Researcher: The target is the uncharacterized protein C15A10.12c from Schizosaccharomyces pombe: MVKPRLVFLSIAGPKDEQLYLEIIDPKEKHLLARYQYLGELSLDVINDLVNDGERTSNDCFLGLLGVEEDISTYAFYSNTKVKFILAVKAPDYVVKETEIRQLLRRIYTIHTHAVCNPFSMDLTPETLKTSIYFKESLHQLISDWNIH

The starting nanobody, numbered sequentially along its chain, is: QVQLVESGGGLVQAGGSLRLSCAASGRTSSIIEMGWYRQAPGKQRELVAAITMKGLIYYGDFVKGRFTISRGNAKNTVYLQMNSLSVEDTAVYYCAAHALENPYDGGGRKAMYLYWGQGTQVTVSS

The predicted pose of the binder on its target:
């Protein structure tokens, strides 16, 4: 089974402030405006879903937010109201959501370790952008995904 | 559930201007964003401009200040003002809208759906 290609990751805080943004797919790196736009649109969808009142409180994985051409966008919403937005490309087959759920949970764990470090005195937008631990752990996770 | 109708395309000389209009009908209350895409022969469809219901505006990198997206008084209409047109802008221009819908009984969860108009041809001649 071929894993979907990771394209874009965005992380936003409780006030929708941008905590992290990376265009993962090298072929897409010239399209920053497109992925910033996708991130903002995805935040609107997440906020509508979590304010609906029908959402189960125990499942952080929000699932598929939408499909645009060959890009599928998934979300994860932590109990601290941090929003994780992951876009992937998968040609001609159904993406296995259990793999996306596991990947997002691993990204969430890396984020939690980066922000709950006792040497991280503030939870500001700069915390993740300057965290060597977060960047290296995320890129190792992406590398492992691409190999298997 | 959402229908989009473009108008305003046509033939224009290089350096000229053109204004595209798109009207949405149907279940328009679910629309969270409207925008414009274009596709030239042999190329992939690409984002030209988009405006969210919150008023955030995005442009494709090739626009370089030449185009302006705006929303009409009724939130169901968007416009694209295209100035300083060149032959490279020749394409079919599509109106598009993202809507947040639960269109069927498929699990009771809203999802984002992308709707397209039929497209309008813009041709820029030298």
């Amino acid at each position: 089974m071929v894993k979907p290609r990771l394209v874009f990751l965005s992380i936003a805080g409780p006030k929708d402030e941008q905590l992290y943004l990376e265009i993962i797919d090298p072929k897409e790196k010239h399209l920053l405006a497109r992925y910033q736009y996708l991130g903002e649109l995805s935040l609107d969808v997440i906020n509508d879903l979590v304010n609906d009142g029908e959402r189960t409180s125990n499942d952080c994985f929000l699932g598929l937010l939408g499909v645009e051409e060959d890009i599928s966008t998934y979300a994860f919403y932590s109990n601290t109201k941090v929003k994780f937005i992951l876009a992937v490309k998968a040609p001609d087959y159904v993406v296995k959501e259990t793999e996306i759920r596991q990947l997002l949970r691993r990204i969430y764990t890396i984020h939690t370790h980066a922000v709950c470090n006792p040497f991280s005195m503030d939870l500001t937008p700069e915390t993740l952008k300057t965290s060597i631990y977060f960047k290296e752990s995320l890129h190792q996770l992406i590398s492992d995904w691409n190999i298997h | 559930q959402v229908q989009l109708v473009e108008s305003g395309g046509g033939l224009v000389q290089a350096g000229g201007s053109l204004r595209l209009s798109c009207a949405a009908s149907g279940r328009t209350s679910s629309i969270i964003e409207m925008g414009w895409y274009r596709q030239a022969p042999g190329k992939q469809r690409e984002l030209v401009a988009a405006i969210t219901m919150k008023g955030l505006i995005y442009y494709g990198d090739f626009v370089k200040g030449r185009f302006t997206i705006s929303r009409g008084n009724a939130k169901n209409t968007v416009y694209l003002q295209m100035n300083s047109l060149s032959v490279e802008d020749t394409a079919v221009y599509y109106c598009a809208a993202h809507a947040l819908e639960n269109p069927y009984d498929g699990g009771g969860r809203k999802a984002m759906y992308l709707y397209w108009g039929q497209g309008t041809q813009v041709t820029v001649s030298s």

Modeller: All structures and binding outcomes here are computed predictions, not measurements.

Researcher: Would ordering A50F+T52H+L114H give me a better binder than I have now?

Modeller: No, a worse one is predicted. Originally, binder Ala50 rests against target Tyr37, binder Thr52 grazes target Tyr37 and Asp44, and binder Leu114 meets target Glu68. The mutant has no reliable pose. Larger side chains may crowd target Tyr37, but no single swap can be blamed.

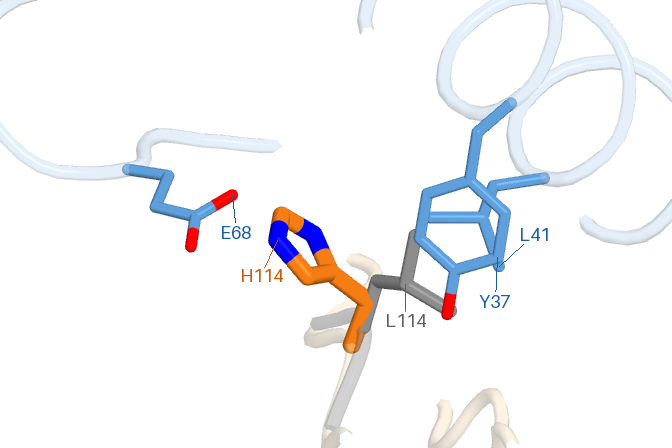
L114H near target Tyr37, Leu41 and Glu68, with the old binder laid onto the new pose (old side chain gray, new orange, target residues blue). Throughout, dashed lines are the polar contacts of just the one model drawn; the description keeps to bonds found in a majority of the models.

Researcher: Is Y58W likely to be harmful to binding?

Modeller: Yes, slightly harmful in the prediction. Binder Tyr58, in CDR2, lies against target Tyr37 and Glu40. Tryptophan's larger ring may fit this helix less well, though the mutant's placement is uncertain.

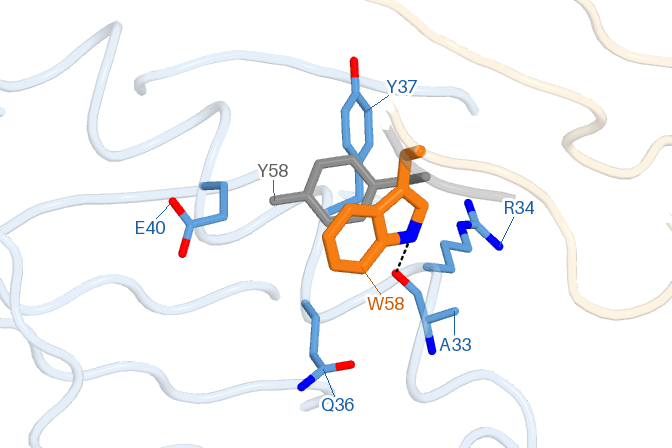
Y58W beside target Arg34, Tyr37 and Glu40.

Researcher: Is binding enhanced by L56K+L100I?

Modeller: No, it is modelled as essentially unaltered. Binder position 56 trades packing against target Glu40 for a salt bridge, while Ile100 in CDR3 keeps leucine's contacts with target Val45 and Asp48. Contacts elsewhere come and go, and the starting design remains the incumbent.

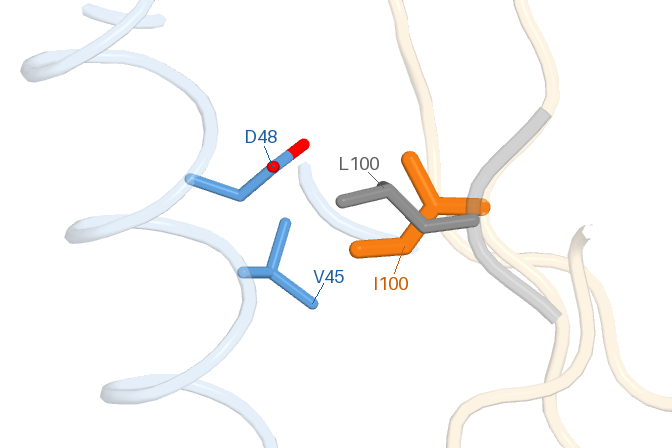
L100I beside target Val45 and Asp48.

Researcher: Tell me plainly whether L100I+D105P helps or harms binding.

Modeller: It is predicted to help, and becomes the incumbent. Binder Ile100 again meets target Val45 and Asp48, while position 105 has no lasting contact before or after. Binder Leu56, Tyr58 and Lys110 gain packing against target Tyr37, Arg34 and Leu49, respectively. Proline might stiffen CDR3 usefully, but neither swap is isolated.

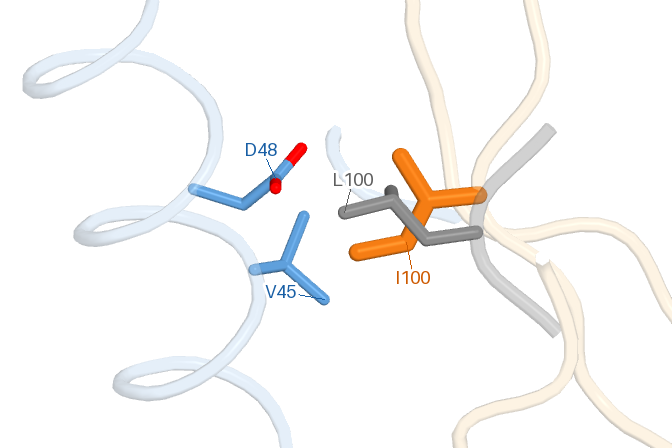
L100I with target Val45 and Asp48.

Researcher: How would binding shift with I32L+E33Y+M112F?

Modeller: It is expected to weaken greatly. In the incumbent, CDR1's Ile32 and Glu33 touch target Leu41, and Glu33 hydrogen-bonds to target Tyr37. Binder Met112 nestles against target Leu41, Val45 and Gly66, pairing its backbone with target Leu65. A rigid ring may not fit where flexible methionine does, but with three swaps and no dependable pose, the cause stays open.

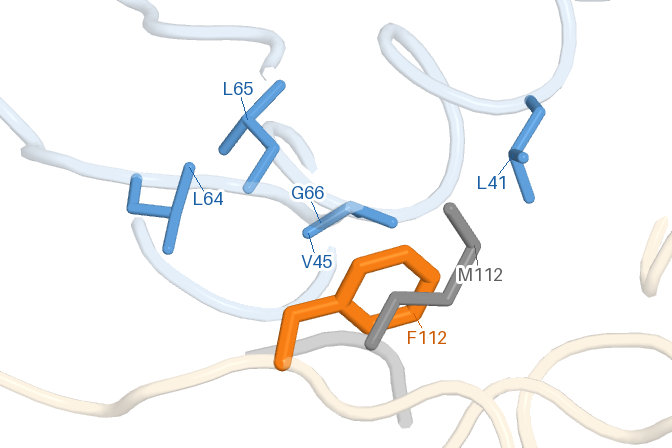
M112F among target Leu41, Val45, Leu65 and Gly66.

Researcher: Does L56Y+K110N leave affinity intact?

Modeller: No, predicted affinity drops sharply. Binder Leu56 lies against target Tyr37 and Glu40, while binder Lys110 forms salt bridges with target Asp48 and Asp52. The mutant cannot be placed confidently. Short, neutral asparagine cannot make those bridges, a plausible cost, though the tyrosine may also contribute.

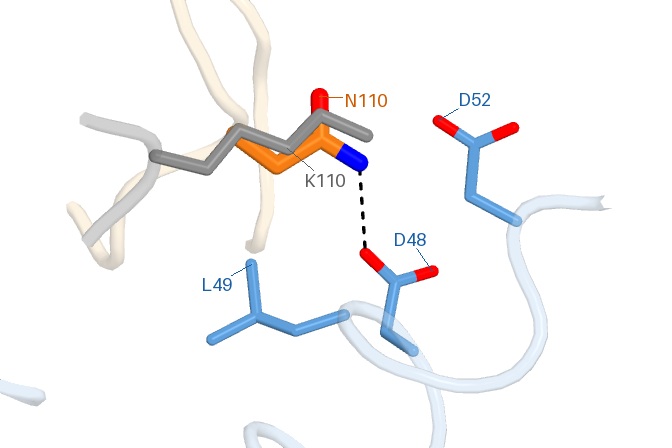
K110N near target Asp48, Leu49 and Asp52.

Researcher: Would ordering I100V+A111I give me a better binder?

Modeller: No, an equivalent one is predicted. In CDR3, the smaller Val100 only grazes target Val45, whereas Ile111 packs against target Leu64 and Gly66, on a strand alanine scarcely reaches. The pose shifts, and gains and losses may cancel.

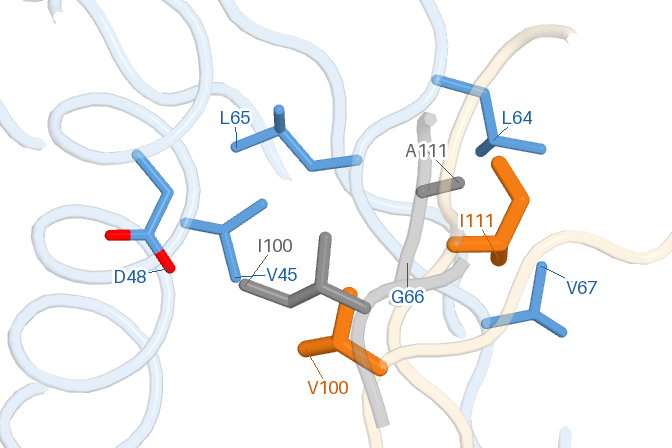
A111I+I100V with target Val45, Asp48, Leu64 and Gly66.

Researcher: Is Y58F likely to be harmful?

Modeller: Yes, it is predicted to be harmful. Without its hydroxyl, the binder's ring stays on target Tyr37 but leaves Ala33 and Arg34 for Glu40. The binder's own framework Tyr37 switches its hydrogen bond from target Glu68 to target Tyr37. This rearrangement may underlie the loss.

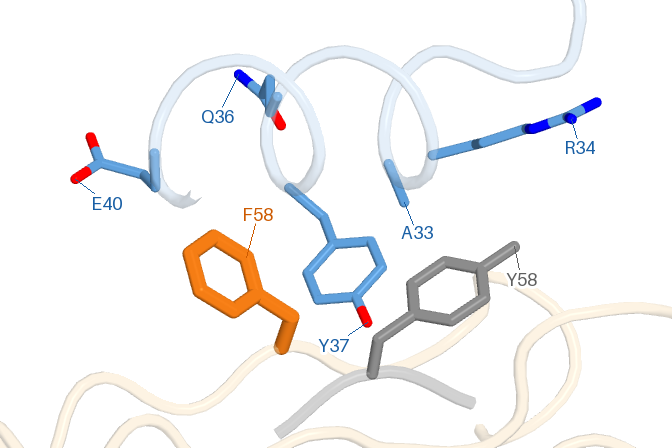
Y58F beside target Ala33, Arg34, Tyr37 and Glu40.

Researcher: Is binding enhanced by Y58F+A111R+L114I?

Modeller: Yes, slightly enhanced in the model, making this the incumbent. Binder Phe58 again meets target Tyr37 and Glu40. In CDR3, Arg111 gains packing against target Leu64, Ile114 reaches target Glu68, and His98 engages target Leu41 and Glu68. Since Y58F alone is unfavorable, one or both CDR3 swaps probably compensate.

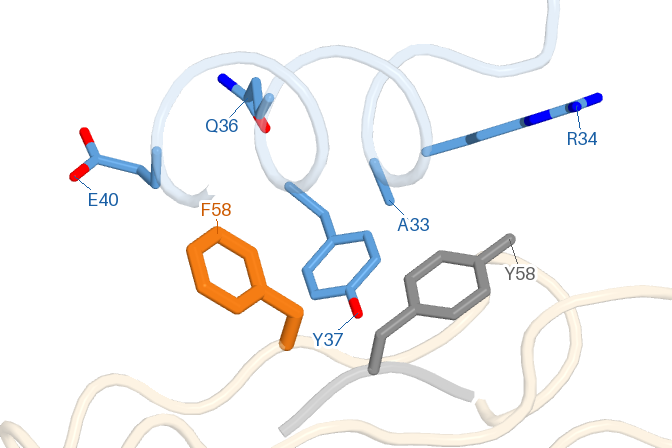
Y58F with target Arg34, Tyr37 and Glu40.

Researcher: Does T52R help or harm binding?

Modeller: It harms predicted binding. Binder Thr52 only brushes target Asp44, whereas arginine forms salt bridges with both Glu40 and Asp44. However, binder Leu56, His98 and Arg111 lose their packing against target Glu40, Leu41 and Leu64, respectively. Accommodating the long side chain seems to cost more than the charge pairing returns.

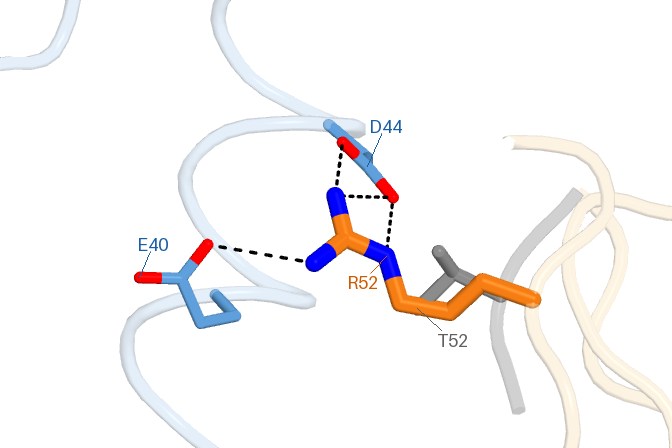
T52R near target Glu40 and Asp44.

Researcher: How would binding shift if the binder took on E33G?

Modeller: It is predicted to strengthen greatly, and this mutant becomes the incumbent. Binder Glu33 packs against target Tyr37 and Leu41 and hydrogen-bonds to that tyrosine; glycine hardly touches either. Instead, the backbone of binder Met34 bonds to target Tyr37, binder Ile32 reaches target Asp44, and framework Leu47 meets target Ala33. Removing glutamate probably lets the helix settle closer and avoids burying a charge beside hydrophobic residues. A side chain can make contacts and still be a liability.

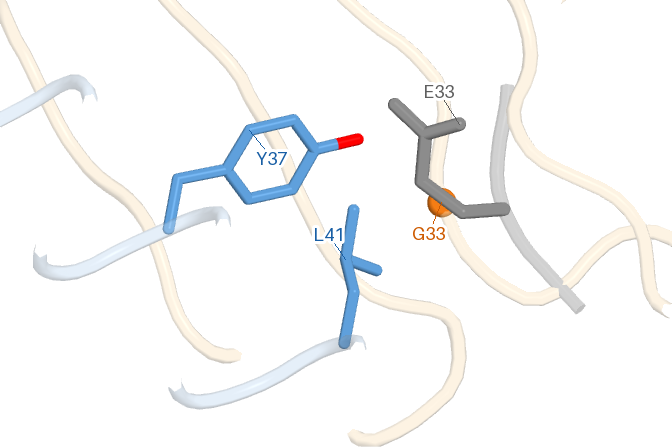
E33G beside target Tyr37 and Leu41.

Researcher: Does M34Y leave affinity intact?

Modeller: Yes, computed affinity is intact. Binder position 34 keeps its hydrogen bond to target Tyr37. That bond uses the backbone, which probably explains why the side chain can change.

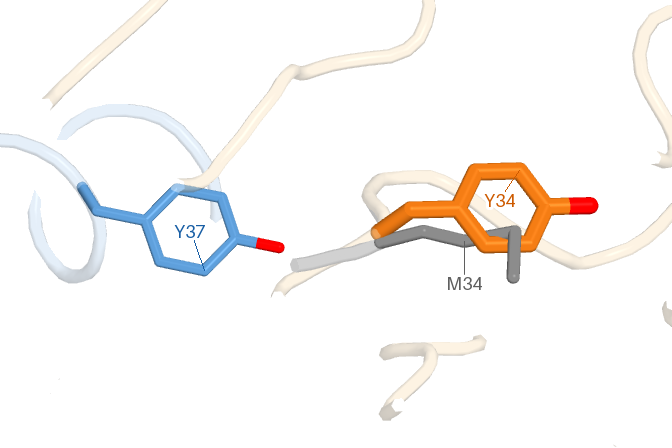
M34Y near target Tyr37.

Researcher: Would ordering F58Y+P103V give me a better binder?

Modeller: No, the prediction is an equivalent binder. Either ring at binder position 58 lies against target Gln36 and Tyr37, though tyrosine loses the Glu40 contact. Position 103 in CDR3 makes no persistent contact either way. Restoring the hydroxyl brings no evident benefit in this setting.

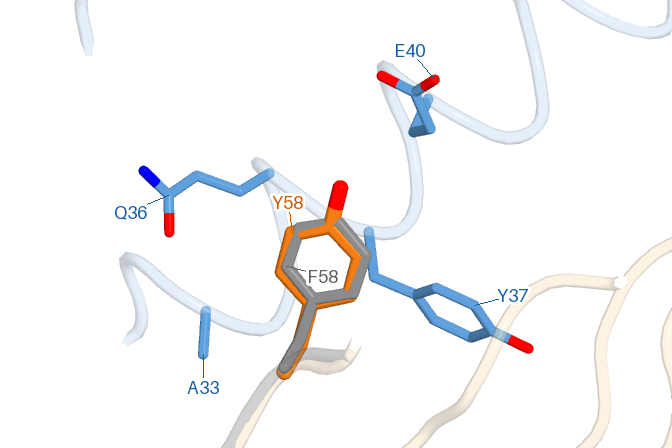
F58Y beside target Gln36, Tyr37 and Glu40.

Researcher: Is S30G+F58Y+I100L likely to be harmful?

Modeller: No, it is modelled as neutral. Binder Tyr58 adds a hydrogen bond to target Glu40, binder Leu100 still covers target Val45 and Asp48, and position 30 in CDR1 remains unengaged. Losses elsewhere, including the bridge from binder Lys110 to target Asp48, may offset the gains.

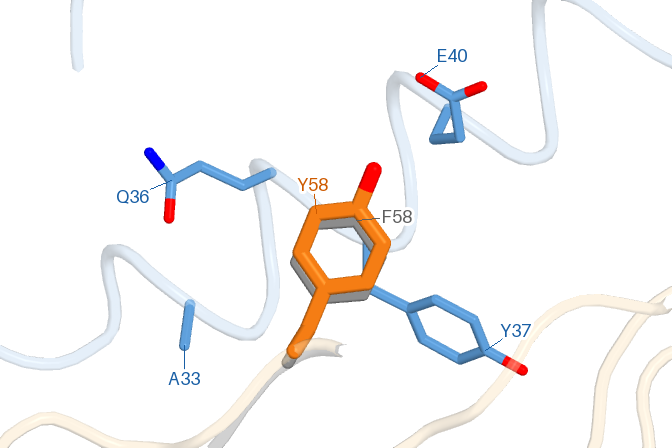
F58Y with target Ala33, Gln36, Tyr37 and Glu40.

Researcher: Is binding enhanced by L56N+F58L+I100H?

Modeller: No, predicted binding is essentially unaltered. Binder Asn56 replaces packing against target Glu40 with a hydrogen bond, and binder Leu58 retains target Gln36 and Tyr37. Binder His100 keeps isoleucine's partners, adds target Leu49 and hydrogen-bonds to Asp48. Meanwhile, binder Arg111 loses target Leu64 and Leu65, perhaps cancelling any benefit.

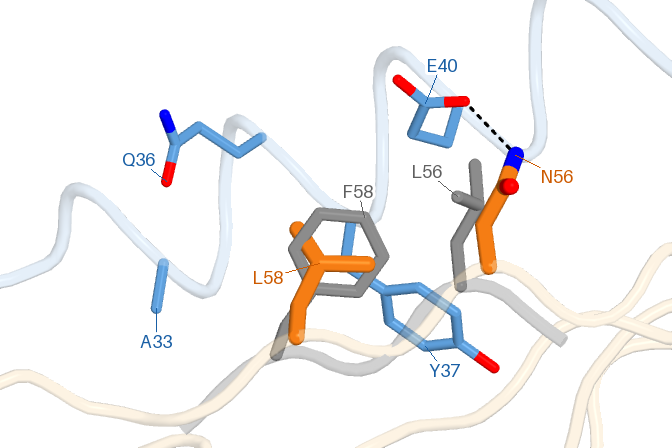
F58L+L56N near target Gln36, Tyr37 and Glu40.

Researcher: Tell me plainly whether M53S+L56K+R111Q helps or harms.

Modeller: Neither, really, according to the prediction. Binder position 53 stays unengaged, and Lys56 adds a salt bridge to target Glu40. Binder Gln111 lies against target Leu64 and Leu65 as arginine does, suggesting that this contact needs no positive charge.

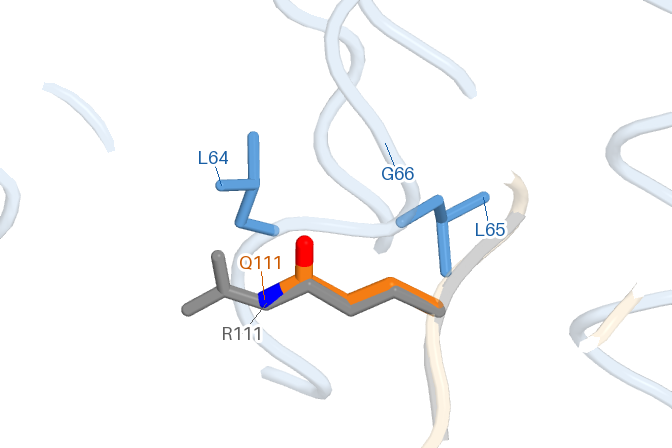
R111Q beside target Leu64, Leu65 and Gly66.

Researcher: How would binding shift with M53S+I100L+P103A?

Modeller: It is not expected to shift. Binder Ser53 just brushes target Asp44, binder position 103 still has no stable partner, and Leu100 preserves the packing against target Val45 and Asp48. Leucine and isoleucine, alike in size and hydrophobicity, appear interchangeable here.

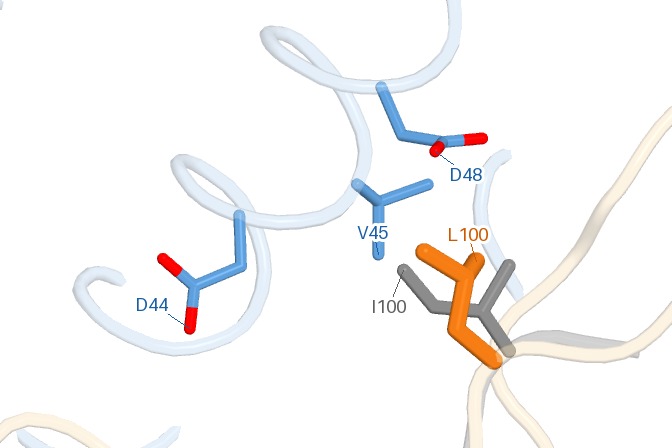
I100L near target Asp44, Val45 and Asp48.

Researcher: Does M53S alone leave affinity intact?

Modeller: Yes, predicted affinity is intact. Neither methionine nor serine at this CDR2 position holds a steady contact, so there is probably little to lose.

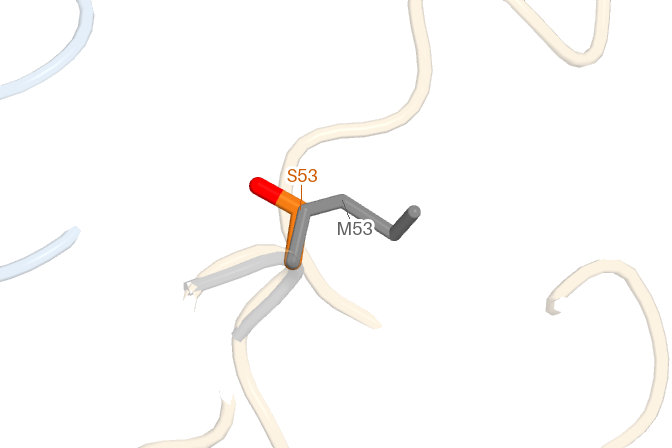
M53S, with no target residue close enough to be drawn.

Researcher: Would ordering L56R+G106S give me a better binder?

Modeller: No, an equivalent one is expected. Binder Arg56 keeps the packing against target Glu40 and adds a salt bridge, while position 106 in CDR3 remains without a steady partner. As in the lysine mutants, the bridge brings no net gain, perhaps because pairing charges means stripping away their water.

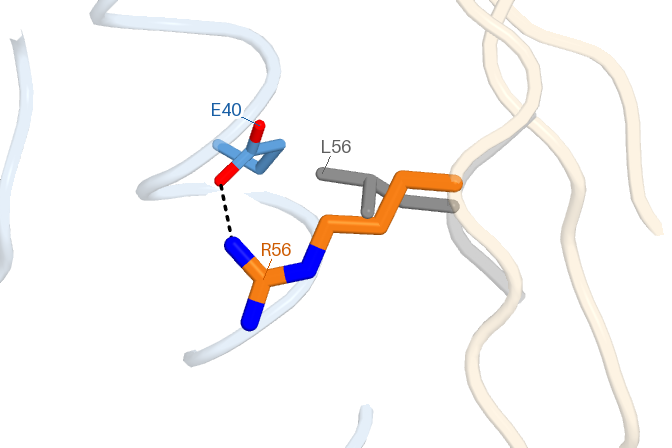
L56R beside target Glu40.

Researcher: Which design is best overall?

Modeller: The one carrying E33G+Y58F+L100I+D105P+A111R+L114I, with a confidently modelled interface and far better predicted binding than the start: QVQLVESGGGLVQAGGSLRLSCAASGRTSSIIGMGWYRQAPGKQRELVAAITMKGLIFYGDFVKGRFTISRGNAKNTVYLQMNSLSVEDTAVYYCAAHAIENPYPGGGRKRMYIYWGQGTQVTVSS

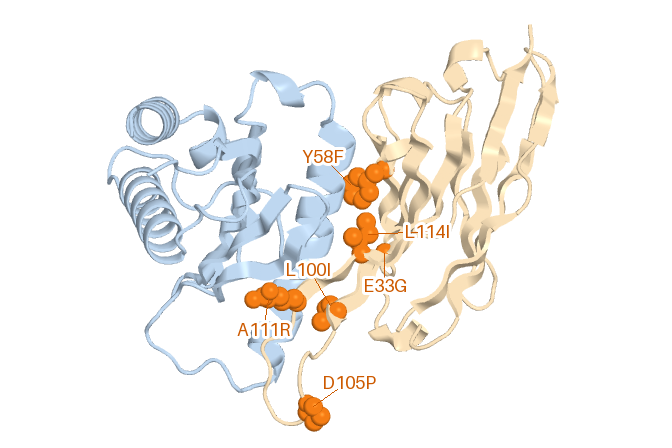
The final complex, target pale blue and binder pale orange, with side chains that differ from the start as orange spheres.

Researcher: What does this target want from a binder?

Modeller: The predictions favor a close fit around the target's helical Tyr37, Leu41 and Val45. The clearest preference is glycine over glutamate at binder position 33, with the neighboring backbone bonding to target Tyr37. Small Ala50 and Thr52, together with Phe58 and His98, form the binder's surface around that tyrosine. Hydrophobic binder residues Ile32, Ile100 and Met112 cover target Leu41 and Val45 between them, and Met112 also pairs its backbone with the target strand at Leu65.

Around this core, the favored design pairs binder Lys110 with target Asp48 and Asp52, binder Lys54 with target Asp44, and binder His98 with target Glu68. Binder positions 56, 100 and 111 accept several kinds of side chain, while the preference at 58 depends on context.

The predictions argue against arginine at binder position 52 and, mildly, tryptophan at 58. They also suggest caution with bulky rings at 33, 50, 52 or 112 and with removing the charge at 110, although that evidence comes only from combined swaps. Overall, they favor preserving close packing over adding salt bridges.